User: The target is a WXG100 family type VII secretion target from Mycobacteriaceae: MTISQVLASRPAQLAAAAAEVGAAANDLGNQIARERLQLTRLASDWRGSASDTAQTHANEMFGDQELYRDRLTSLQTAMASGGATLDGIRTRLSQLVSSPEADLFDISDDGRVALGWRLKLLVAAYPVLAMKWGMRRLALQTAIQTVLAEFDAADKATADKMNRIQQGLVGHG

The starting design is a 65-residue minibinder: MSLIGSLEILYKAYLSNVKDKKLRKKVRKAFKKFFKDAKKAEGKISPSELVDRFLALRNYFKSLE

A model of the two together, with the target as the first chain:
């Protein structure tokens, strides 16, 4: 992951999509409730072996639909949690690269940090300053590279969790 | 060591190389005011702006040598 990729990401859009998945789960739940009511009404007027078989199949269908709705709710939770985590890490990266002291450094998109031209002039004029500013360079580089690694790991973990949930959804149709 | 501390080191090194007695007195007076103002402005101006102001002042006096 690069700084540009993380800062250009839209983790808040994942959280917004989670709300849409939740609305779909709710709509399905309402539809199941309406269909169960219709079956109850039909069953009061129709009896026999064919009615019993039809009710058994309908109840299996309702069970499958309810499992599917529960999977959608699980997907909503994973998307919301992943979106919030990624947005928090993105914000930390933004704060690091926009901090006042970062102004003195040259930050490459891959997270490498070098002394900016002003600090190079200071160190050239007074080499004893090289240890101090070199340590600050390394600390900023380490912080940025750590945050980039955390974003990549959280992004992959979120995707893996969503894929496992989605595979369950495909299995139920 | 702060950025201001680093600039103070550079100022003292520059001052020690100013040979003209009248110019050295002017340099000392101007940089005493610069650092007084810089300490009051700390956190309110960017570090890059602080360095630019320091270099501009030093270059002004170097042009008078």
């Amino acid at each position: 992951m690069t700084i540009s990729q993380v800062l250009a990401s839209r983790p808040a859009q994942l959280a917004a999509a989670a709300a849409e998945v939740g609305a779909a789960a709710n709509d399905l739940g309402n539809q199941i409730a309406r269909e169960r009511l219709q079956l109850t009404r039909l069953a009061s007027d129709w009896r026999g072996s064919a009615s019993d078989t039809a009710q058994t199949h309908a109840n299996e269908m309702f069970g499958d639909q309810e499992l599917y709705r529960d999977r959608l709710t699980s997907l909503q939770t994973a998307m919301a949690s992943g979106g919030a985590t990624l947005d928090g890490i993105r914000t930390r990266l933004s704060q690091l690269v926009s901090s006042p002291e970062a102004d003195l450094f040259d930050i490459s998109d891959d997270g490498r940090v070098a002394l900016g031209w002003r600090l190079k002039l200071l160190v050239a004029a007074y080499p004893v300053l090289a240890m101090k500013w070199g340590m600050r360079r390394l600390a900023l580089q380490t912080a940025i590279q750590t945050v980039l690694a955390e974003f990549d790991a959280a992004d992959k973990a979120t995707a893996d969790k969503m894929n496992r949930i989605q595979q369950g959804l495909v299995g139920h149709g | 060591m702060s950025l201001i501390g680093s600039l103070e080191i550079l100022y003292k090194a520059y001052l020690s190389n100013v040979k003209d007695k009248k110019l050295r007195k002017k340099v000392r007076k101007a940089f005493k005011k610069f650092f007084k103002d810089a300490k009051k402005a700390e956190g309110k101006i960017s570090p890059s702006e602080l360095v630019d102001r320091f270099l501009a002042l030093r270059n002004y006096f170097k042009s008078l040598e």

Where do they meet?

Expert: Every structure and binding outcome here is computed, and none comes from an assay. On the binder's first helix, L3, S6, L7, I9 and L10 lie against a largely hydrophobic patch made of target L104, L122, A125, Y126, L129 and W133. On its third helix, P47, S48, V51 and D52 meet target P100, D103, L104 and R118.

User: The first trial is S48W. Keep or toss, binding-wise?

Expert: Toss; predicted binding worsens. Binder S48 hydrogen-bonds to target D103 and R118 through both its side chain and its backbone. The variant cannot be placed reliably, but tryptophan lacks the hydroxyl and is probably too bulky for this polar spot.

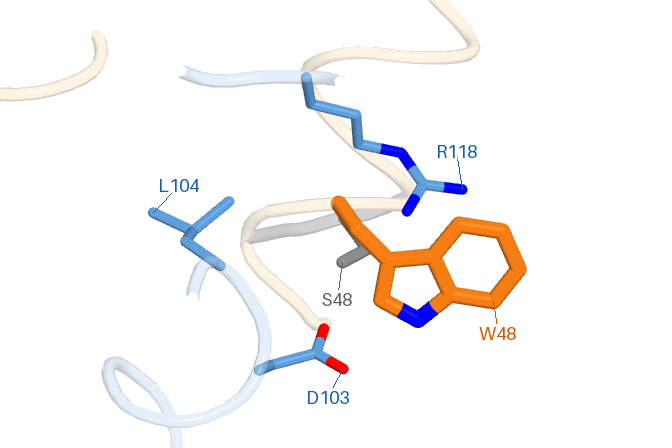
S48W laid onto the earlier pose, with the old side chain gray, the new one orange and target D103, L104 and R118 blue. Each close-up shows one of several predicted models, with close polar atoms joined by dashes; the discussion ignores those that don't recur across predictions.

User: So if I introduce D52G, does binding go down?

Expert: Yes, it is predicted to drop. Binder D52 forms a salt bridge with target R118. Glycine removes the charge and may also make the third helix less stable, though there is no dependable structure to confirm this.

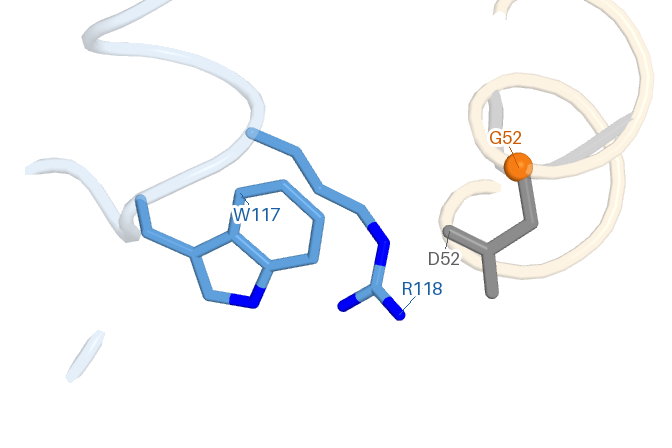
D52G overlaid on the earlier pose, beside target W117 and R118.

User: In the computational model, does D52W tighten or loosen the complex?

Expert: It loosens the modelled complex. Tryptophan can stack against arginine, but no clear arrangement emerges here. The ring apparently cannot make up for losing the salt bridge to target R118.

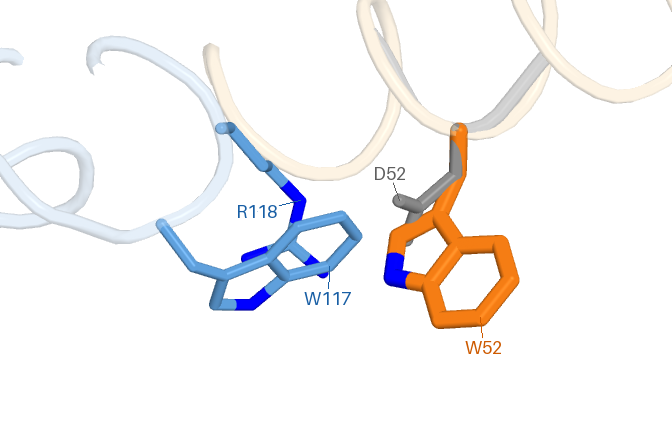
D52W superimposed on the earlier pose, with target W117 and R118.

User: Is binding to the target worse or better with S6L?

Expert: Worse, by prediction. On the first helix, binder S6 rests against target L129 and hydrogen-bonds to W133. Leucine might seem suited to such greasy neighbours, but its side chain cannot make that bond, which may explain the loss. Its own placement is uncertain.

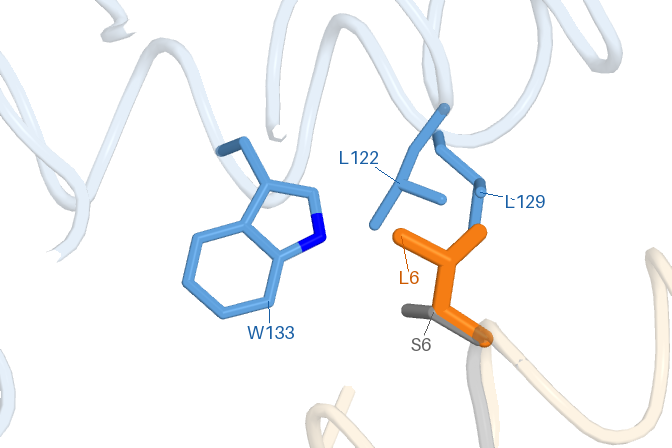
S6L laid onto the earlier pose, near target L122, L129 and W133.

User: S46N: keep or toss?

Expert: Toss; computed binding weakens. Binder S46 sits in the loop before the third helix and only grazes target D103. The variant has no well-defined pose, and that faint contact does not explain the result.

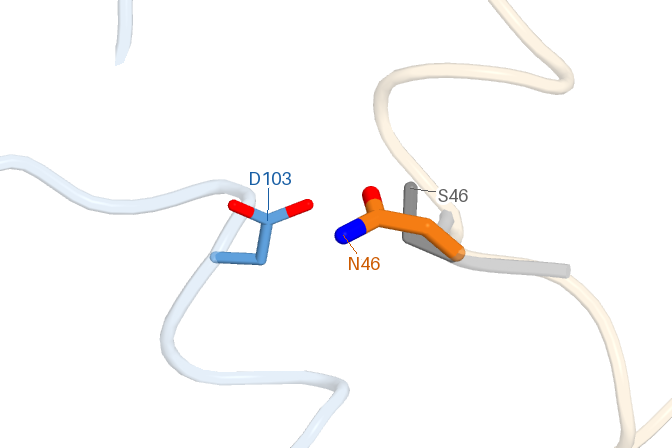
S46N overlaid on the earlier pose, next to target D103.

User: If I put in D52V, does binding fall?

Expert: Yes, it falls in the model. Valine cannot reproduce the aspartate's charge pairing with target R118, and its branched side chain is generally a modest helix former. Either could contribute, though the bound arrangement is unresolved.

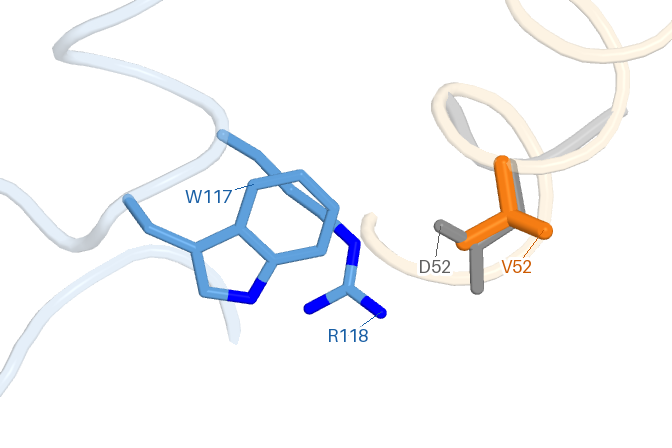
D52V on the earlier pose, with target W117 and R118.

User: Does L55F tighten or loosen the modelled complex?

Expert: It is predicted to loosen it. Binder L55, on the third helix, just brushes target L121. A larger ring might be expected to close the gap, yet the variant finds no convincing fit. The contacts leave the reason open.

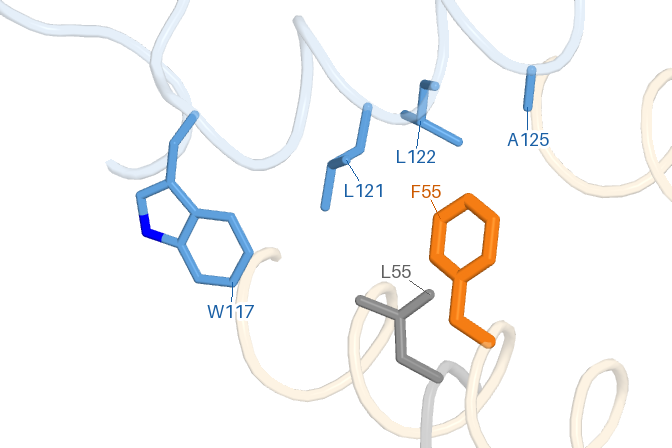
L55F with target W117, L121, L122 and A125.

User: Is binding worse or better with D52Q?

Expert: Worse, as computed. Glutamine is polar but neutral, so it cannot keep the salt bridge to target R118. Its contacts are uncertain, but the result suggests that polarity alone is not enough here.

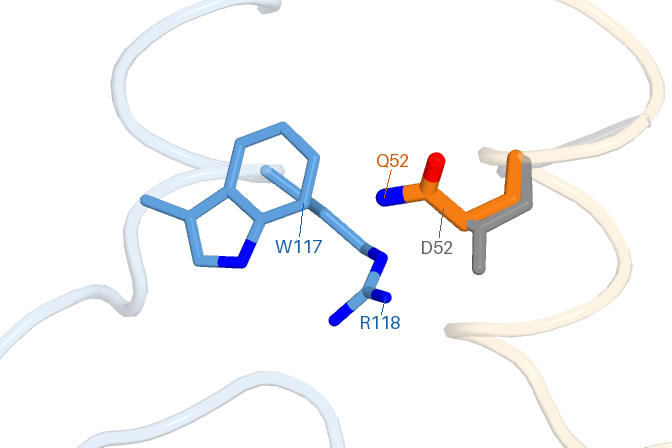
D52Q superimposed on the earlier pose, beside target W117 and R118.

User: What about L10F, keep or toss?

Expert: Toss; expected binding declines. Binder L10, on the first helix, nestles among target L122, A125 and Y126. Phenylalanine is also hydrophobic, so its larger, flatter shape is the likely problem, although the model cannot say where it settles.

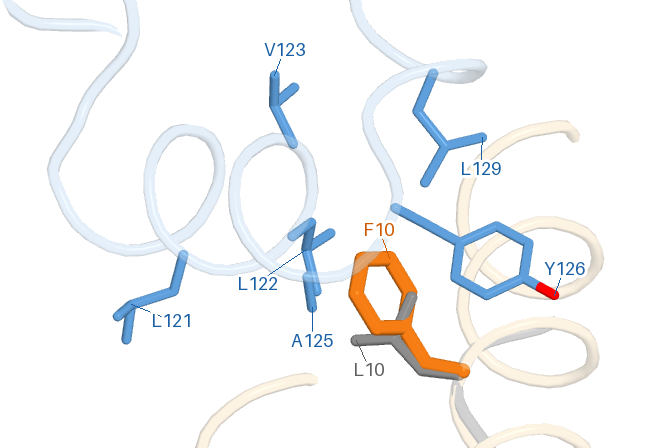
L10F laid onto the earlier pose, among target L121, L122, V123, A125, Y126 and L129.

User: And if I introduce D52E, does binding go down?

Expert: Yes, predicted binding drops. Glutamate keeps the charge that pairs with target R118, yet gives no trustworthy pose. Since it is one carbon longer than aspartate, the salt bridge probably depends on reach as well as charge. The starting sequence remains the best design so far.

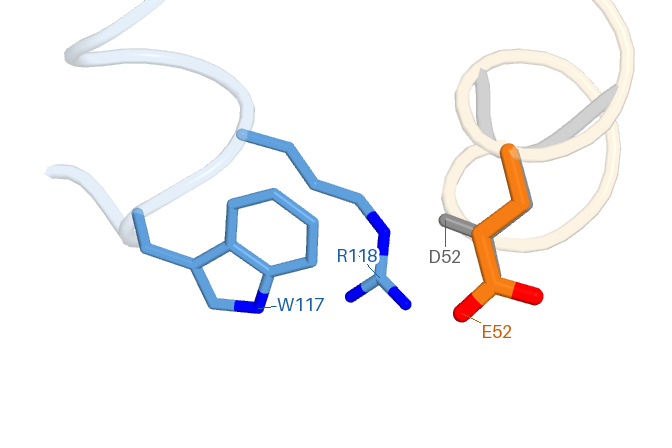
D52E overlaid on the earlier pose, with target W117 and R118.

User: In the model, does S6E tighten or loosen the complex?

Expert: It tightens the modelled complex greatly. Like serine, binder E6 touches target L129 and hydrogen-bonds to W133. It also lies against target W133 and K132 and forms a salt bridge with that lysine. Meanwhile, binder L3 loses contact with target L104 and W133, and binder L7 with target L122, but the glutamate's gains seem to outweigh this. S6E is carried forward into the best design so far.

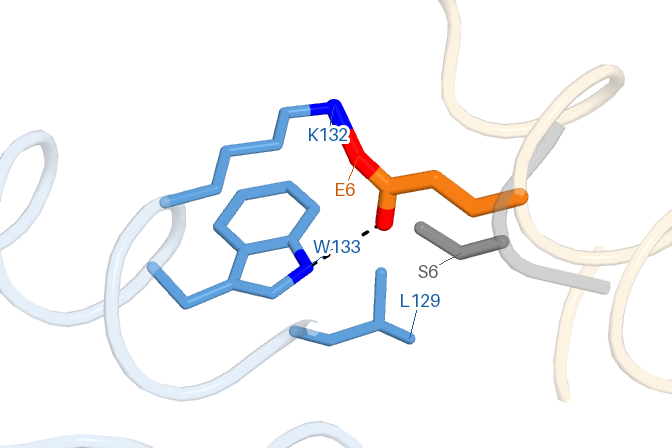
S6E with target L129, K132 and W133.

User: On that background, is binding worse or better with P47T?

Expert: Far worse, the prediction says. Binder P47 begins the third helix and sits against target P100 and L104. Threonine is more polar and flexible, so it may spoil both that fit and the local backbone shape. Its new contacts cannot be assigned.

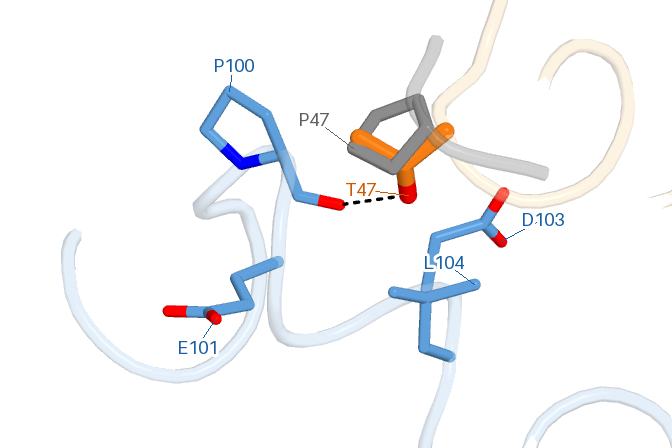
P47T with target P100, E101, D103 and L104.

User: E6A: keep or toss, binding-wise?

Expert: Toss; predicted binding worsens sharply. Alanine can supply neither the salt bridge to target K132 nor the hydrogen bond to W133. Their loss is the likely cause, though the variant's pose is unclear.

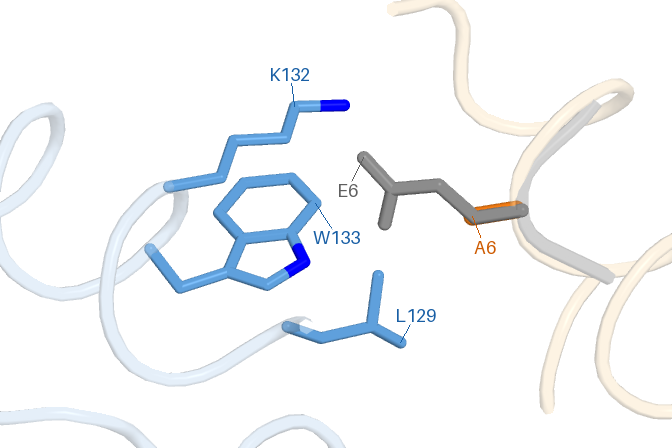
E6A laid onto the earlier pose, near target L129, K132 and W133.

User: So if I try E6M, does binding go down?

Expert: Yes, steeply, in the model. Methionine has roughly the reach of glutamate but no charge to offer target K132, and it yields no reliable placement. Together with the leucine and alanine results, this suggests that a nonpolar side chain does not suit binder position 6.

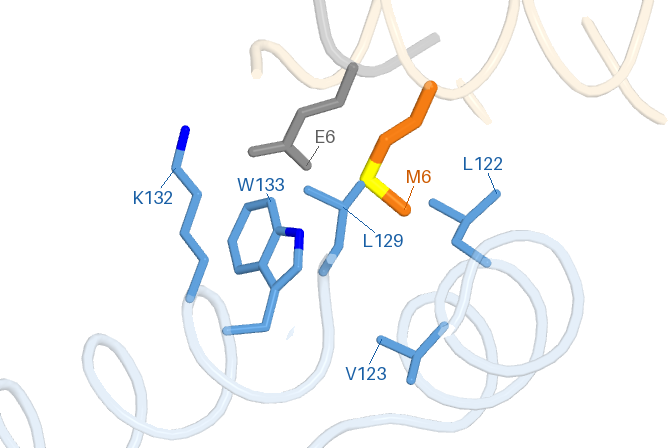
E6M with target L122, V123, L129, K132 and W133.

User: Does S2P tighten or loosen the computed complex?

Expert: It tightens the computed complex by a wide margin. Binder S2, in the loop before the first helix, hardly reaches target K132, whereas P2 rests against target R136. Binder E6 gains a salt bridge to R136, L3 regains target L104, and L10 picks up target L129. Binder M1 loses a backbone hydrogen bond to target K132, and binder I9 parts from target Y126.

Proline's rigidity may hold the start of the helix in a more favorable position. S2P joins S6E in the best design so far.

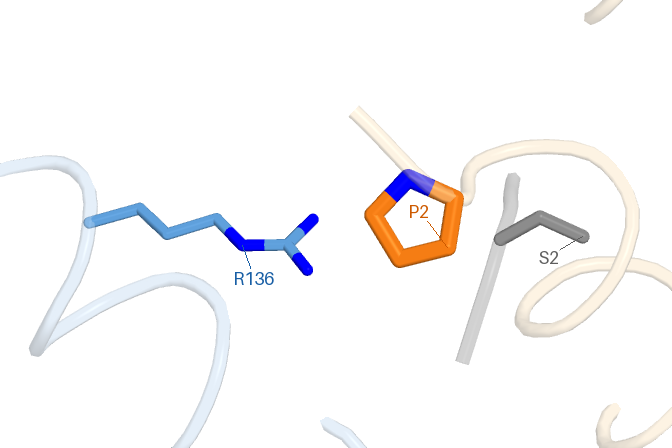
S2P with target R136.

User: Is binding to the target worse or better with P47E?

Expert: Much worse, as predicted. In this design, binder P47 fits against target P100, D103 and L104. The variant's position is in doubt, but glutamate could be repelled by D103. Since neutral threonine also fares badly, losing the proline ring is the simpler shared explanation.

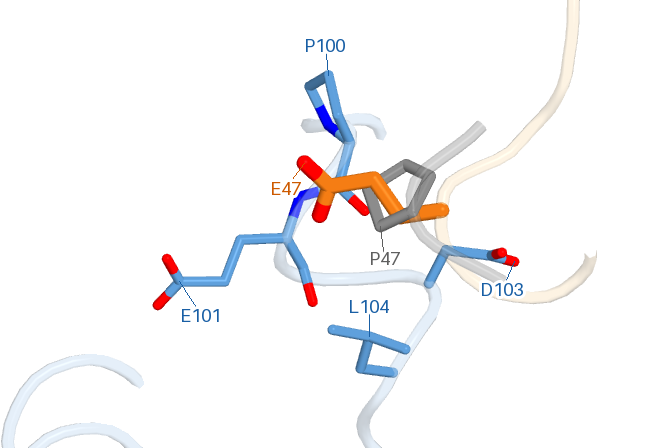
P47E with target P100, E101, D103 and L104.

User: Which design comes out best overall?

Expert: The one carrying the substitutions S2P+S6E, which has a confidently modelled interface and is predicted to bind far better than the start.

Its sequence is: MPLIGELEILYKAYLSNVKDKKLRKKVRKAFKKFFKDAKKAEGKISPSELVDRFLALRNYFKSLE

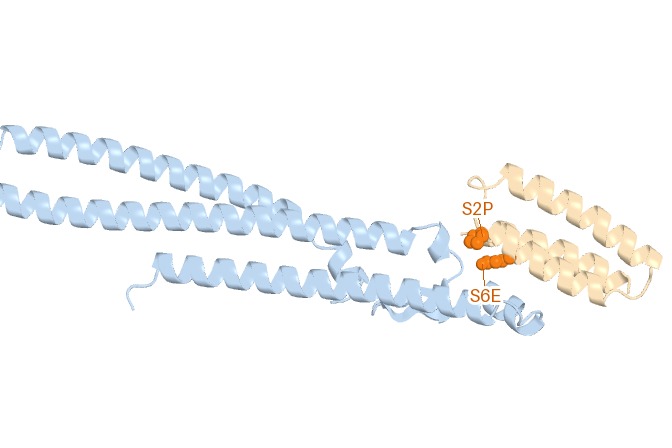
The whole final complex, with the target pale blue, the binder pale orange and the side chains from S2P+S6E as orange spheres.

User: What does this target want from a binder?

Expert: The predictions favor hydrophobic contact supported by well-placed acidic side chains. On the first helix, they favor glutamate at binder position 6, where it pairs with target K132 and R136 and hydrogen-bonds to W133. Just before that helix, they favor proline at position 2, against target R136. Binder L10 fits among target L122, Y126, L129 and W133.

On the third helix, they favor proline at 47 against target P100, D103 and L104, a small hydrogen-bonding serine at 48 for target D103 and R118, and a short acidic aspartate at 52 for R118. Binder L3, Y14, V51 and L55 add packing, and binder R58 hydrogen-bonds to target Y126, though of these only L55 is varied.

The predictions argue against nonpolar residues at binder position 6, bulky aromatics at 10, 48 or 55, asparagine at 46, and threonine or glutamate at 47. At 52, every replacement tried fares worse than aspartate, even glutamate with the same charge.